# Designing a minibinder against a bacterial four helix bundle protein

The target is a four helix bundle protein from bacteria, possibly one domain of it: MAKSETIPVQIDAEKLCKHTLIITNNLNNFPKKYRFTLVDRILRITFDIHDDICNANNSYDMAQRVFYIENAIASCRKLKFYVRMCNEVLKPKCSISYWDELISGIEKQLLNWRVSTKKLL

The starting binder has 94 residues: MTEEERKDLKELIKELKKVYLDMKKNPKKYGITEEDFAFQENLFKELFIELKIKEKGLSEEEVREKVKKKYGFDESEELSDEELGVLLIEEFEN

The target's site is mostly helical. One stretch offers K33, Y34, T37, L38 and R41. Another offers A74, R77, K78, F81, Y82, R84, M85, E88 and V89, with K91 in a loop. The binder meets it mainly through helices 1 and 2 and the loop between them.

All structures and binding changes here come from computation, not experiment. Mutations are always in the binder, and each variant is compared with the running best, initially the starting design.

## Variant 1

Problem: Binder I32 grazes target R84, L43 rests against target K78 and F81, and F44 against F81 and M85. What do I32T, L43I and F44K do together?

Solution: Computed binding goes down, and the model cannot place the binder reliably. Putting a charged lysine against a nonpolar patch may be costly, but the mutations are not tested separately.

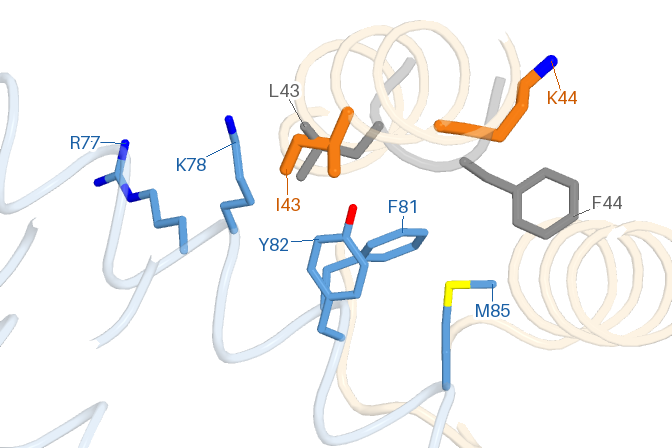
L43I and F44K near target K78, F81 and M85, with old side chains gray, new ones orange and target residues blue, as in all close-ups. Here and below, any dashes link polar atoms that lie close in one sampled model; the text follows the consensus of the predictions, so the two can differ.

## Variant 2

Problem: Binder D8 touches target K33, Y30 touches target E88, and F44 touches target F81 and M85. How does the combination D8Y, Y30H and F44L fare?

Solution: Predicted binding is weaker, with no trustworthy pose. Losing an acid near a lysine and shrinking two aromatic side chains could each contribute.

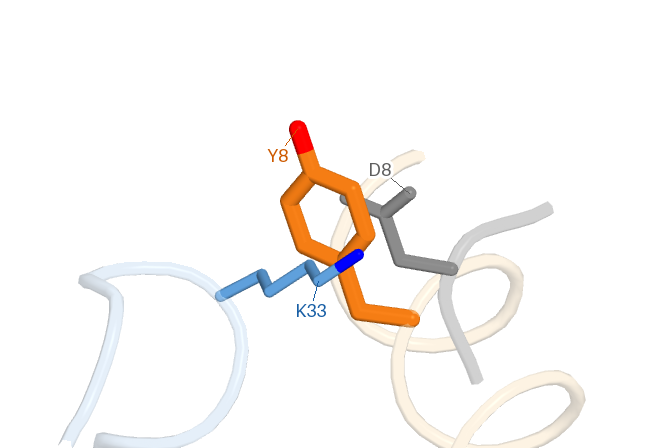
D8Y beside target K33, with the variant laid onto the earlier design's pose.

## Variant 3

Problem: Binder D8 meets target K33, E15 brushes target V89, and L43 lies against target K78 and F81. What follows from D8G, E15H and L43Q?

Solution: The set is predicted to impair binding, and the binder's placement is uncertain. Glycine may loosen helix 1, while glutamine offers target F81 a less hydrophobic partner.

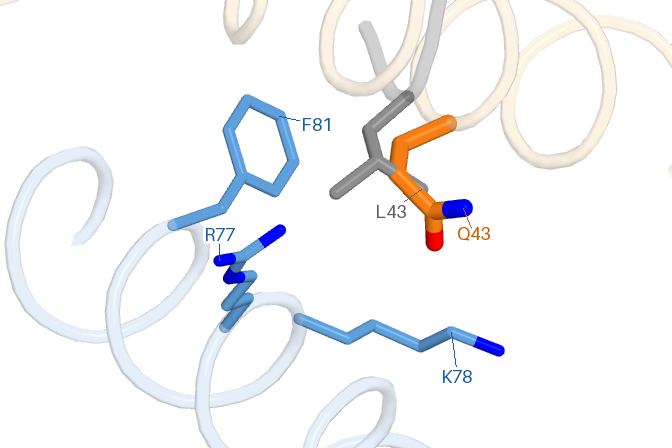
L43Q near target R77, K78 and F81.

## Variant 4

Problem: Binder L12, in helix 1, nestles against target Y34, T37 and L38. What is the effect of L12Q?

Solution: Computed binding goes up, and this variant becomes the running best. Q12 still touches target Y34 and T37, and it hydrogen bonds to T37 and the backbone of K33. Elsewhere, binder V19 reaches target V89, I32 reaches F81, and the G31 backbone hydrogen bonds to R84. The amide probably satisfies polar groups that leucine can only cover.

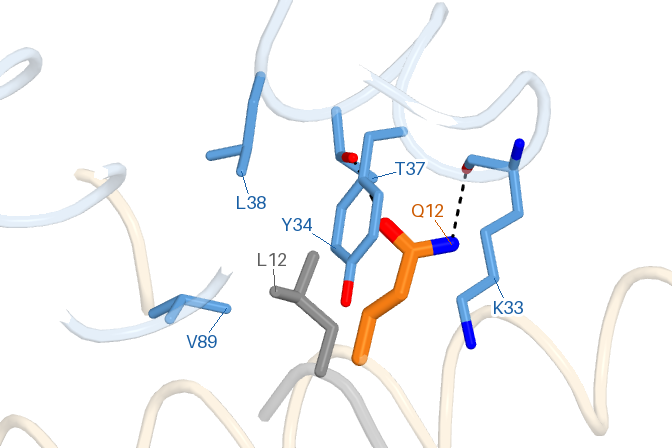
L12Q among target K33, Y34, T37 and L38.

## Variant 5

Problem: Binder Q12 hydrogen bonds to target K33 and T37. D36 touches target F81 and forms a salt bridge with R84, while F39 lies against target R77, K78 and F81. What happens with Q12P, D36E and F39N?

Solution: Predicted binding is much weaker, and no dependable pose emerges. Proline lacks the amide side chain and tends to break helices, and asparagine gives up an aromatic surface. Either could explain the drop.

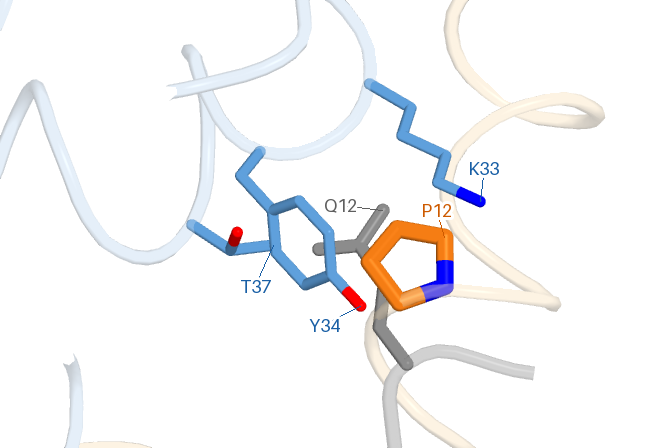
Q12P near target K33, Y34 and T37.

## Variant 6

Problem: The backbone of binder G31 hydrogen bonds to target R84, I32 touches target F81, and D36 contacts both. How do G31W, I32V and D36Q affect binding?

Solution: The predicted effect is strongly negative, and the binding geometry is unresolved. Tryptophan may distort a loop shaped by glycine, and neutral glutamine cannot keep the salt bridge.

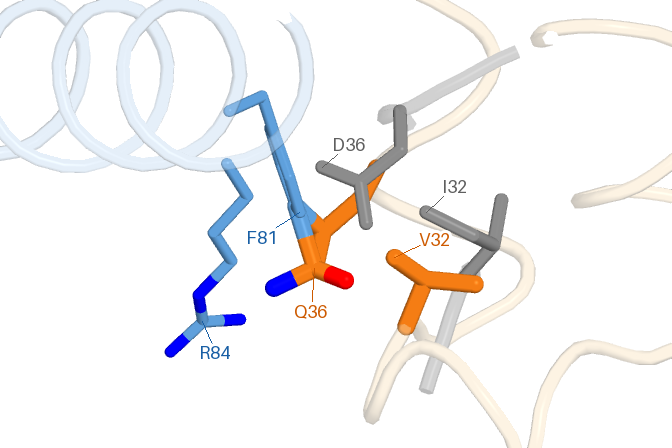
D36Q and I32V near target F81 and R84.

## Variant 7

Problem: Binder Q40, in helix 2, rests against target F81. What does Q40F do?

Solution: It is predicted to improve binding greatly and joins the running best. F40 contacts both target F81 and M85. Binder M23 also gains contact with target E88, and E50 regains the salt bridge to R41 seen at the start. An aromatic ring likely covers this hydrophobic patch better than an amide does.

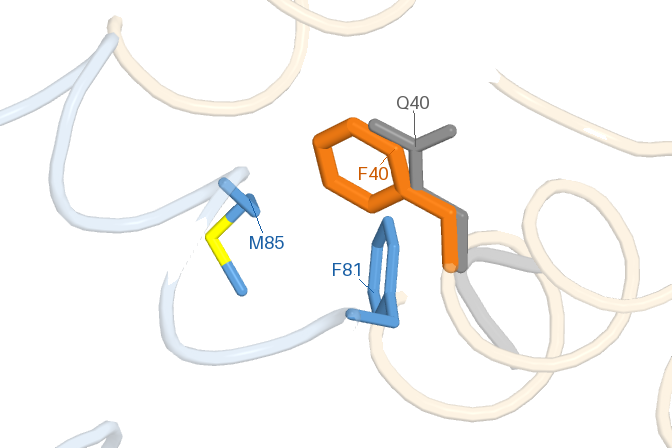
Q40F beside target F81 and M85.

## Variant 8

Problem: Binder I32, in the loop, leans on target F81. What is the result of I32R?

Solution: Computed binding goes down sharply, leaving no credible pose. Arginine probably suits the nonpolar contact poorly, and nearby target R84 may repel it.

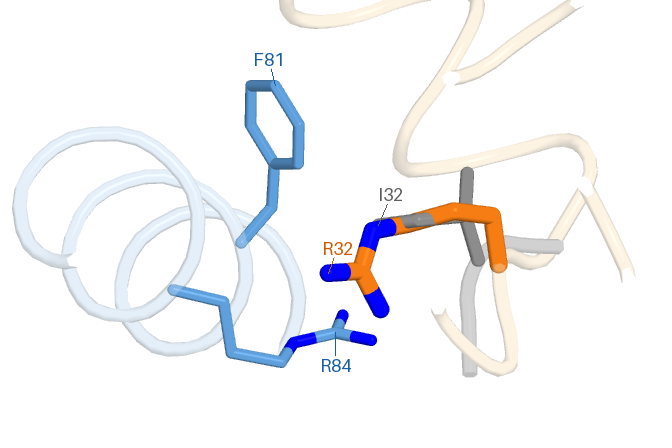
I32R near target F81 and R84, with the variant laid onto the earlier design's pose.

## Variant 9

Problem: Binder Q12 hydrogen bonds to target K33 and T37, I32 touches target F81, and E50 pairs with target R41. What comes of Q12R, I32L and E50D?

Solution: The combination is computed to be very unfavorable. The binder adopts a different pose, with R12 touching target V89 and hydrogen bonding to its backbone. L32 still meets target F81, but D50 pairs with K33. Losing the Q12 hydrogen bonds may free the binder to move, although no mutation is isolated.

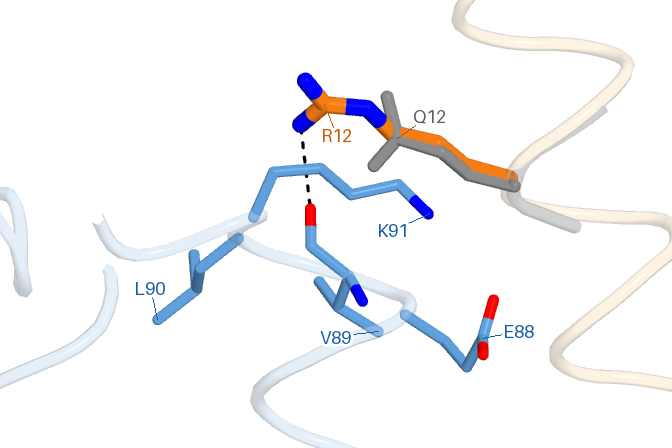
Q12R near target E88, V89, L90 and K91, with the old binder laid onto the new pose.

## Variant 10

Problem: Binder Q12 sits at target K33, Y34 and T37, and F39 at target R77, K78 and F81. E46 forms a salt bridge with target R41. How do Q12M, F39L and E46L fare?

Solution: Predicted binding is far weaker, and the pose shifts. M12 and L46 make no lasting contact, and L39 moves to target L38 and R41. Binder M23 loses target E88, and D36 loses F81 and R84. Polar partners probably help hold the binder in register here.

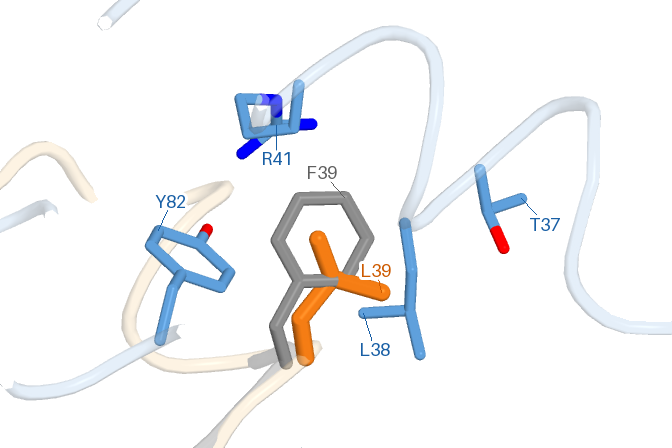
F39L near target T37, L38, R41 and Y82, with the old binder laid onto the new pose.

## Variant 11

Problem: Binder F39 lies against target R77, K78 and F81, while D22 and E65 have no persistent target contact. What do D22K, F39W and E65K do?

Solution: The predicted effect is positive, and all three are carried forward. K22 forms a salt bridge with target E88, W39 keeps the partners of F39, and K65 stays clear of the target. Binder E50 loses its bridge to target R41. The new charge pair or the broader ring could account for the gain.

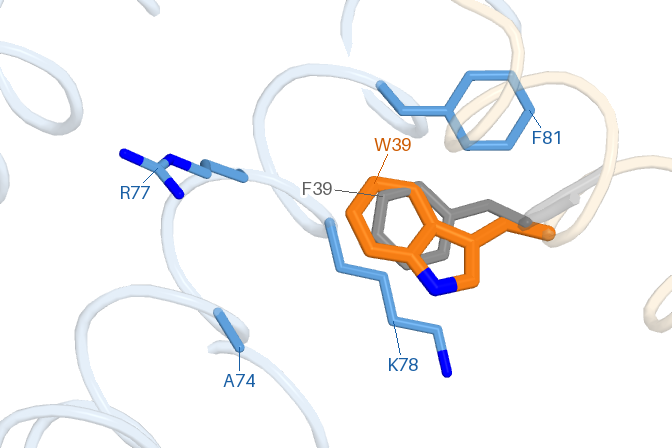
F39W beside target A74, R77, K78 and F81.

## Variant 12

Problem: Binder E11 makes only glancing contact with target K33. What is the effect of E11D?

Solution: Computed binding is essentially unchanged, so the running best keeps E11. The shorter D11 has no regular target partner, suggesting that the original contact contributes little.

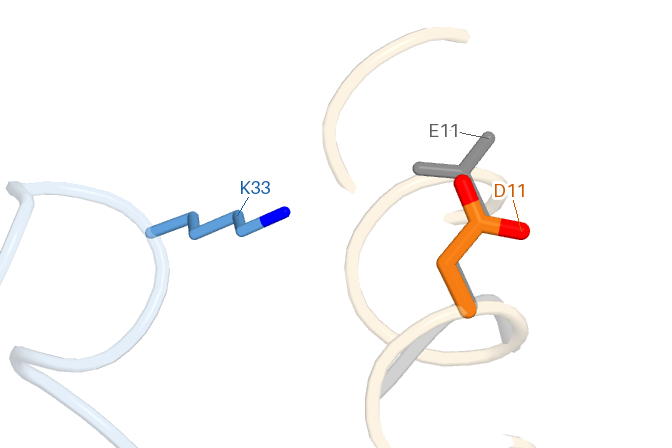
E11D near target K33.

## Variant 13

Problem: Binder V19, in helix 1, touches target E88 and V89. What happens with V19Y?

Solution: The mutation is computed to be unfavorable. Y19 keeps both contacts and hydrogen bonds to the backbone of target E88, but binder K22 loses its salt bridge to that residue. The bulky ring may disrupt a pairing worth more than the new bond.

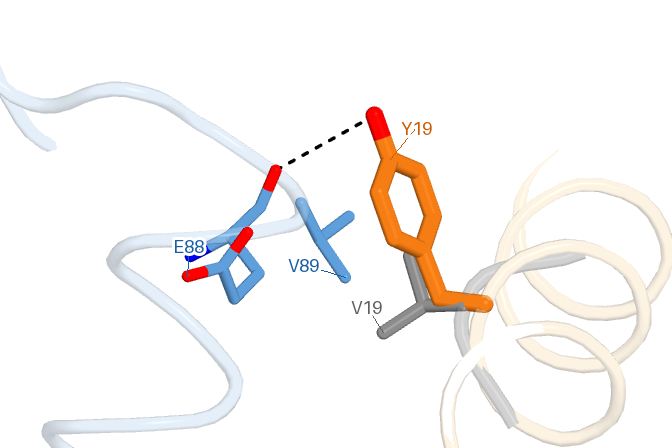
V19Y beside target E88 and V89.

## Variant 14

Problem: Binder Y30 rests on target E88, F40 covers target F81 and M85, and E46 pairs with target R41. What follows from Y30Q, F40D and E46A?

Solution: Computed binding goes down steeply. Q30 only skims target E88, and A46 loses contact. D40 touches target F81 and pairs with R84 but leaves M85. Binder L16 gains target M85, and M23 and I32 gain R84, while I32 and D36 lose F81 and W39 loses K78. The new salt bridge apparently cannot offset the lost aromatic packing and R41 pairing.

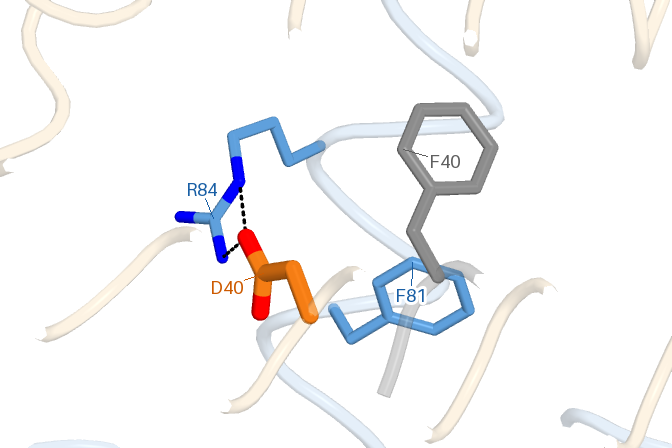
F40D near target F81 and R84, with the old binder laid onto the new pose.

## Variant 15

Problem: Binder Q12 hydrogen bonds to target K33 and T37, Y30 touches target E88, and L43 now sits against target R41 and Y82. How do Q12W, Y30N and L43W fare?

Solution: They are predicted to impair binding severely, and the model finds no convincing placement. The tryptophans may crowd the interface, and the hydrogen bonds of the Q12 amide are sacrificed.

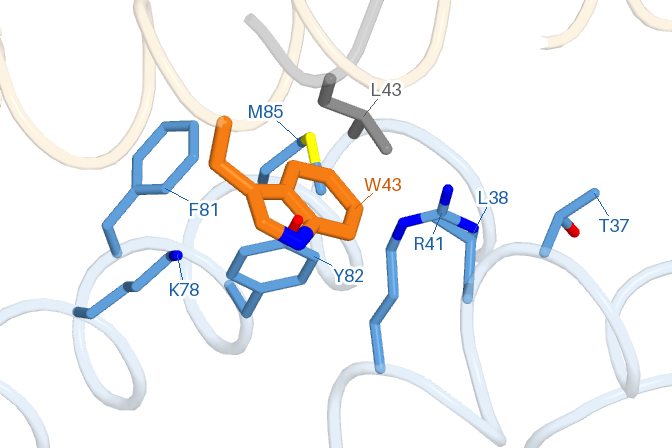
L43W near target R41, F81 and Y82, with the variant laid onto the earlier design's pose.

## Variant 16

Problem: Binder F40 covers target F81 and M85. What does F40L do?

Solution: Predicted binding is much weaker, with the pose left in doubt. Leucine is also hydrophobic, so the size and flat face of phenylalanine seem to matter.

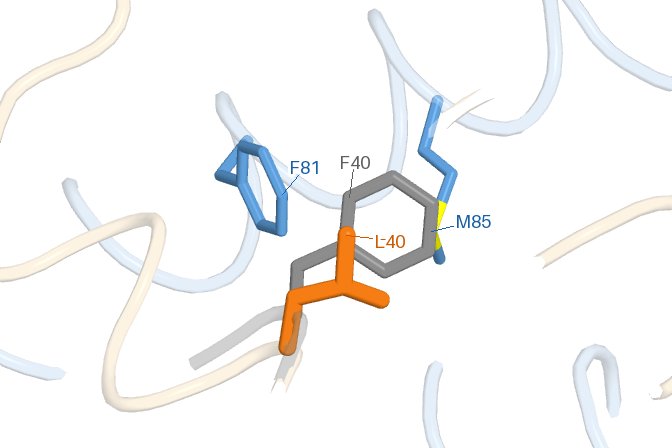
F40L beside target F81 and M85.

## Variant 17

Problem: Binder I32 touches target F81, while binder K28 and D81 make no sustained target contact. What results from K28E, I32M and D81N?

Solution: Computed binding goes up, and all three are kept. M32 still touches target F81, while binder E28 and N81 remain out of contact. Flexible methionine may fit the ring better, but the contacts do not explain the gain.

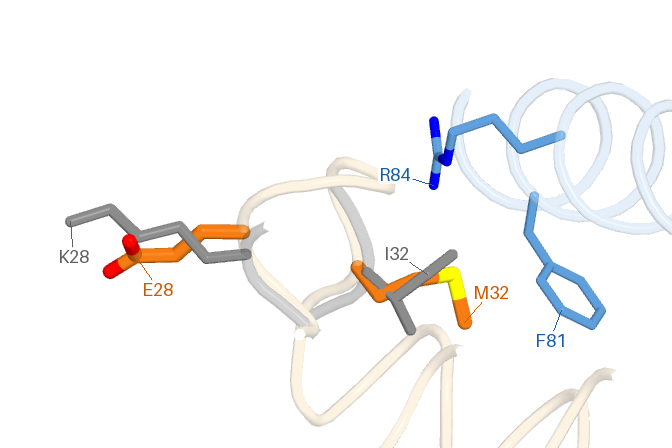
I32M and K28E, shown with target F81 and R84.

## What this target wants

The best design overall is variant 17: MTEEERKDLKEQIKELKKVYLKMKKNPEKYGMTEEDFAWFENLFKELFIELKIKEKGLSEEEVRKKVKKKYGFDESEELSNEELGVLLIEEFEN

It carries L12Q, D22K, K28E, I32M, F39W, Q40F, E65K and D81N. Its predicted binding is far stronger than that of the starting design, and its interface is modelled with confidence.

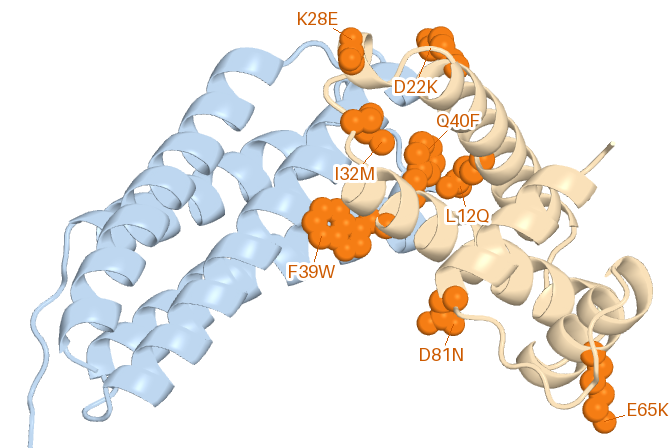
The final complex, with the target pale blue, the binder pale orange and side chains that differ from the start as orange spheres.

The predictions favor a largely hydrophobic cluster around target F81. Binder F40, which also covers target M85, has the clearest support. It is flanked by an aromatic at 39 and a nonpolar residue at 32. Farther along helix 2, binder L43 meets target R41 and Y82, and L47 meets T37.

Around this cluster, the predictions favor matched polar groups. Binder Q12 hydrogen bonds to target T37 and the K33 backbone. Binder D36, E46 and K22 pair with target R84, R41 and E88, respectively, though their individual worth is untested and K22 also lies near the like charge of target K91. A compact V19 appears to leave room for the K22 pairing, while binder M23 and Y30 also touch target E88.

The predictions argue most directly against leucine or glutamine at binder position 40, arginine at 32, tyrosine at 19 and leucine at 12. Other replacements of Q12, and changes to binder Y30, D36, L43 or E46, also lower computed binding, but only ever in company with other mutations, so they are softer warnings.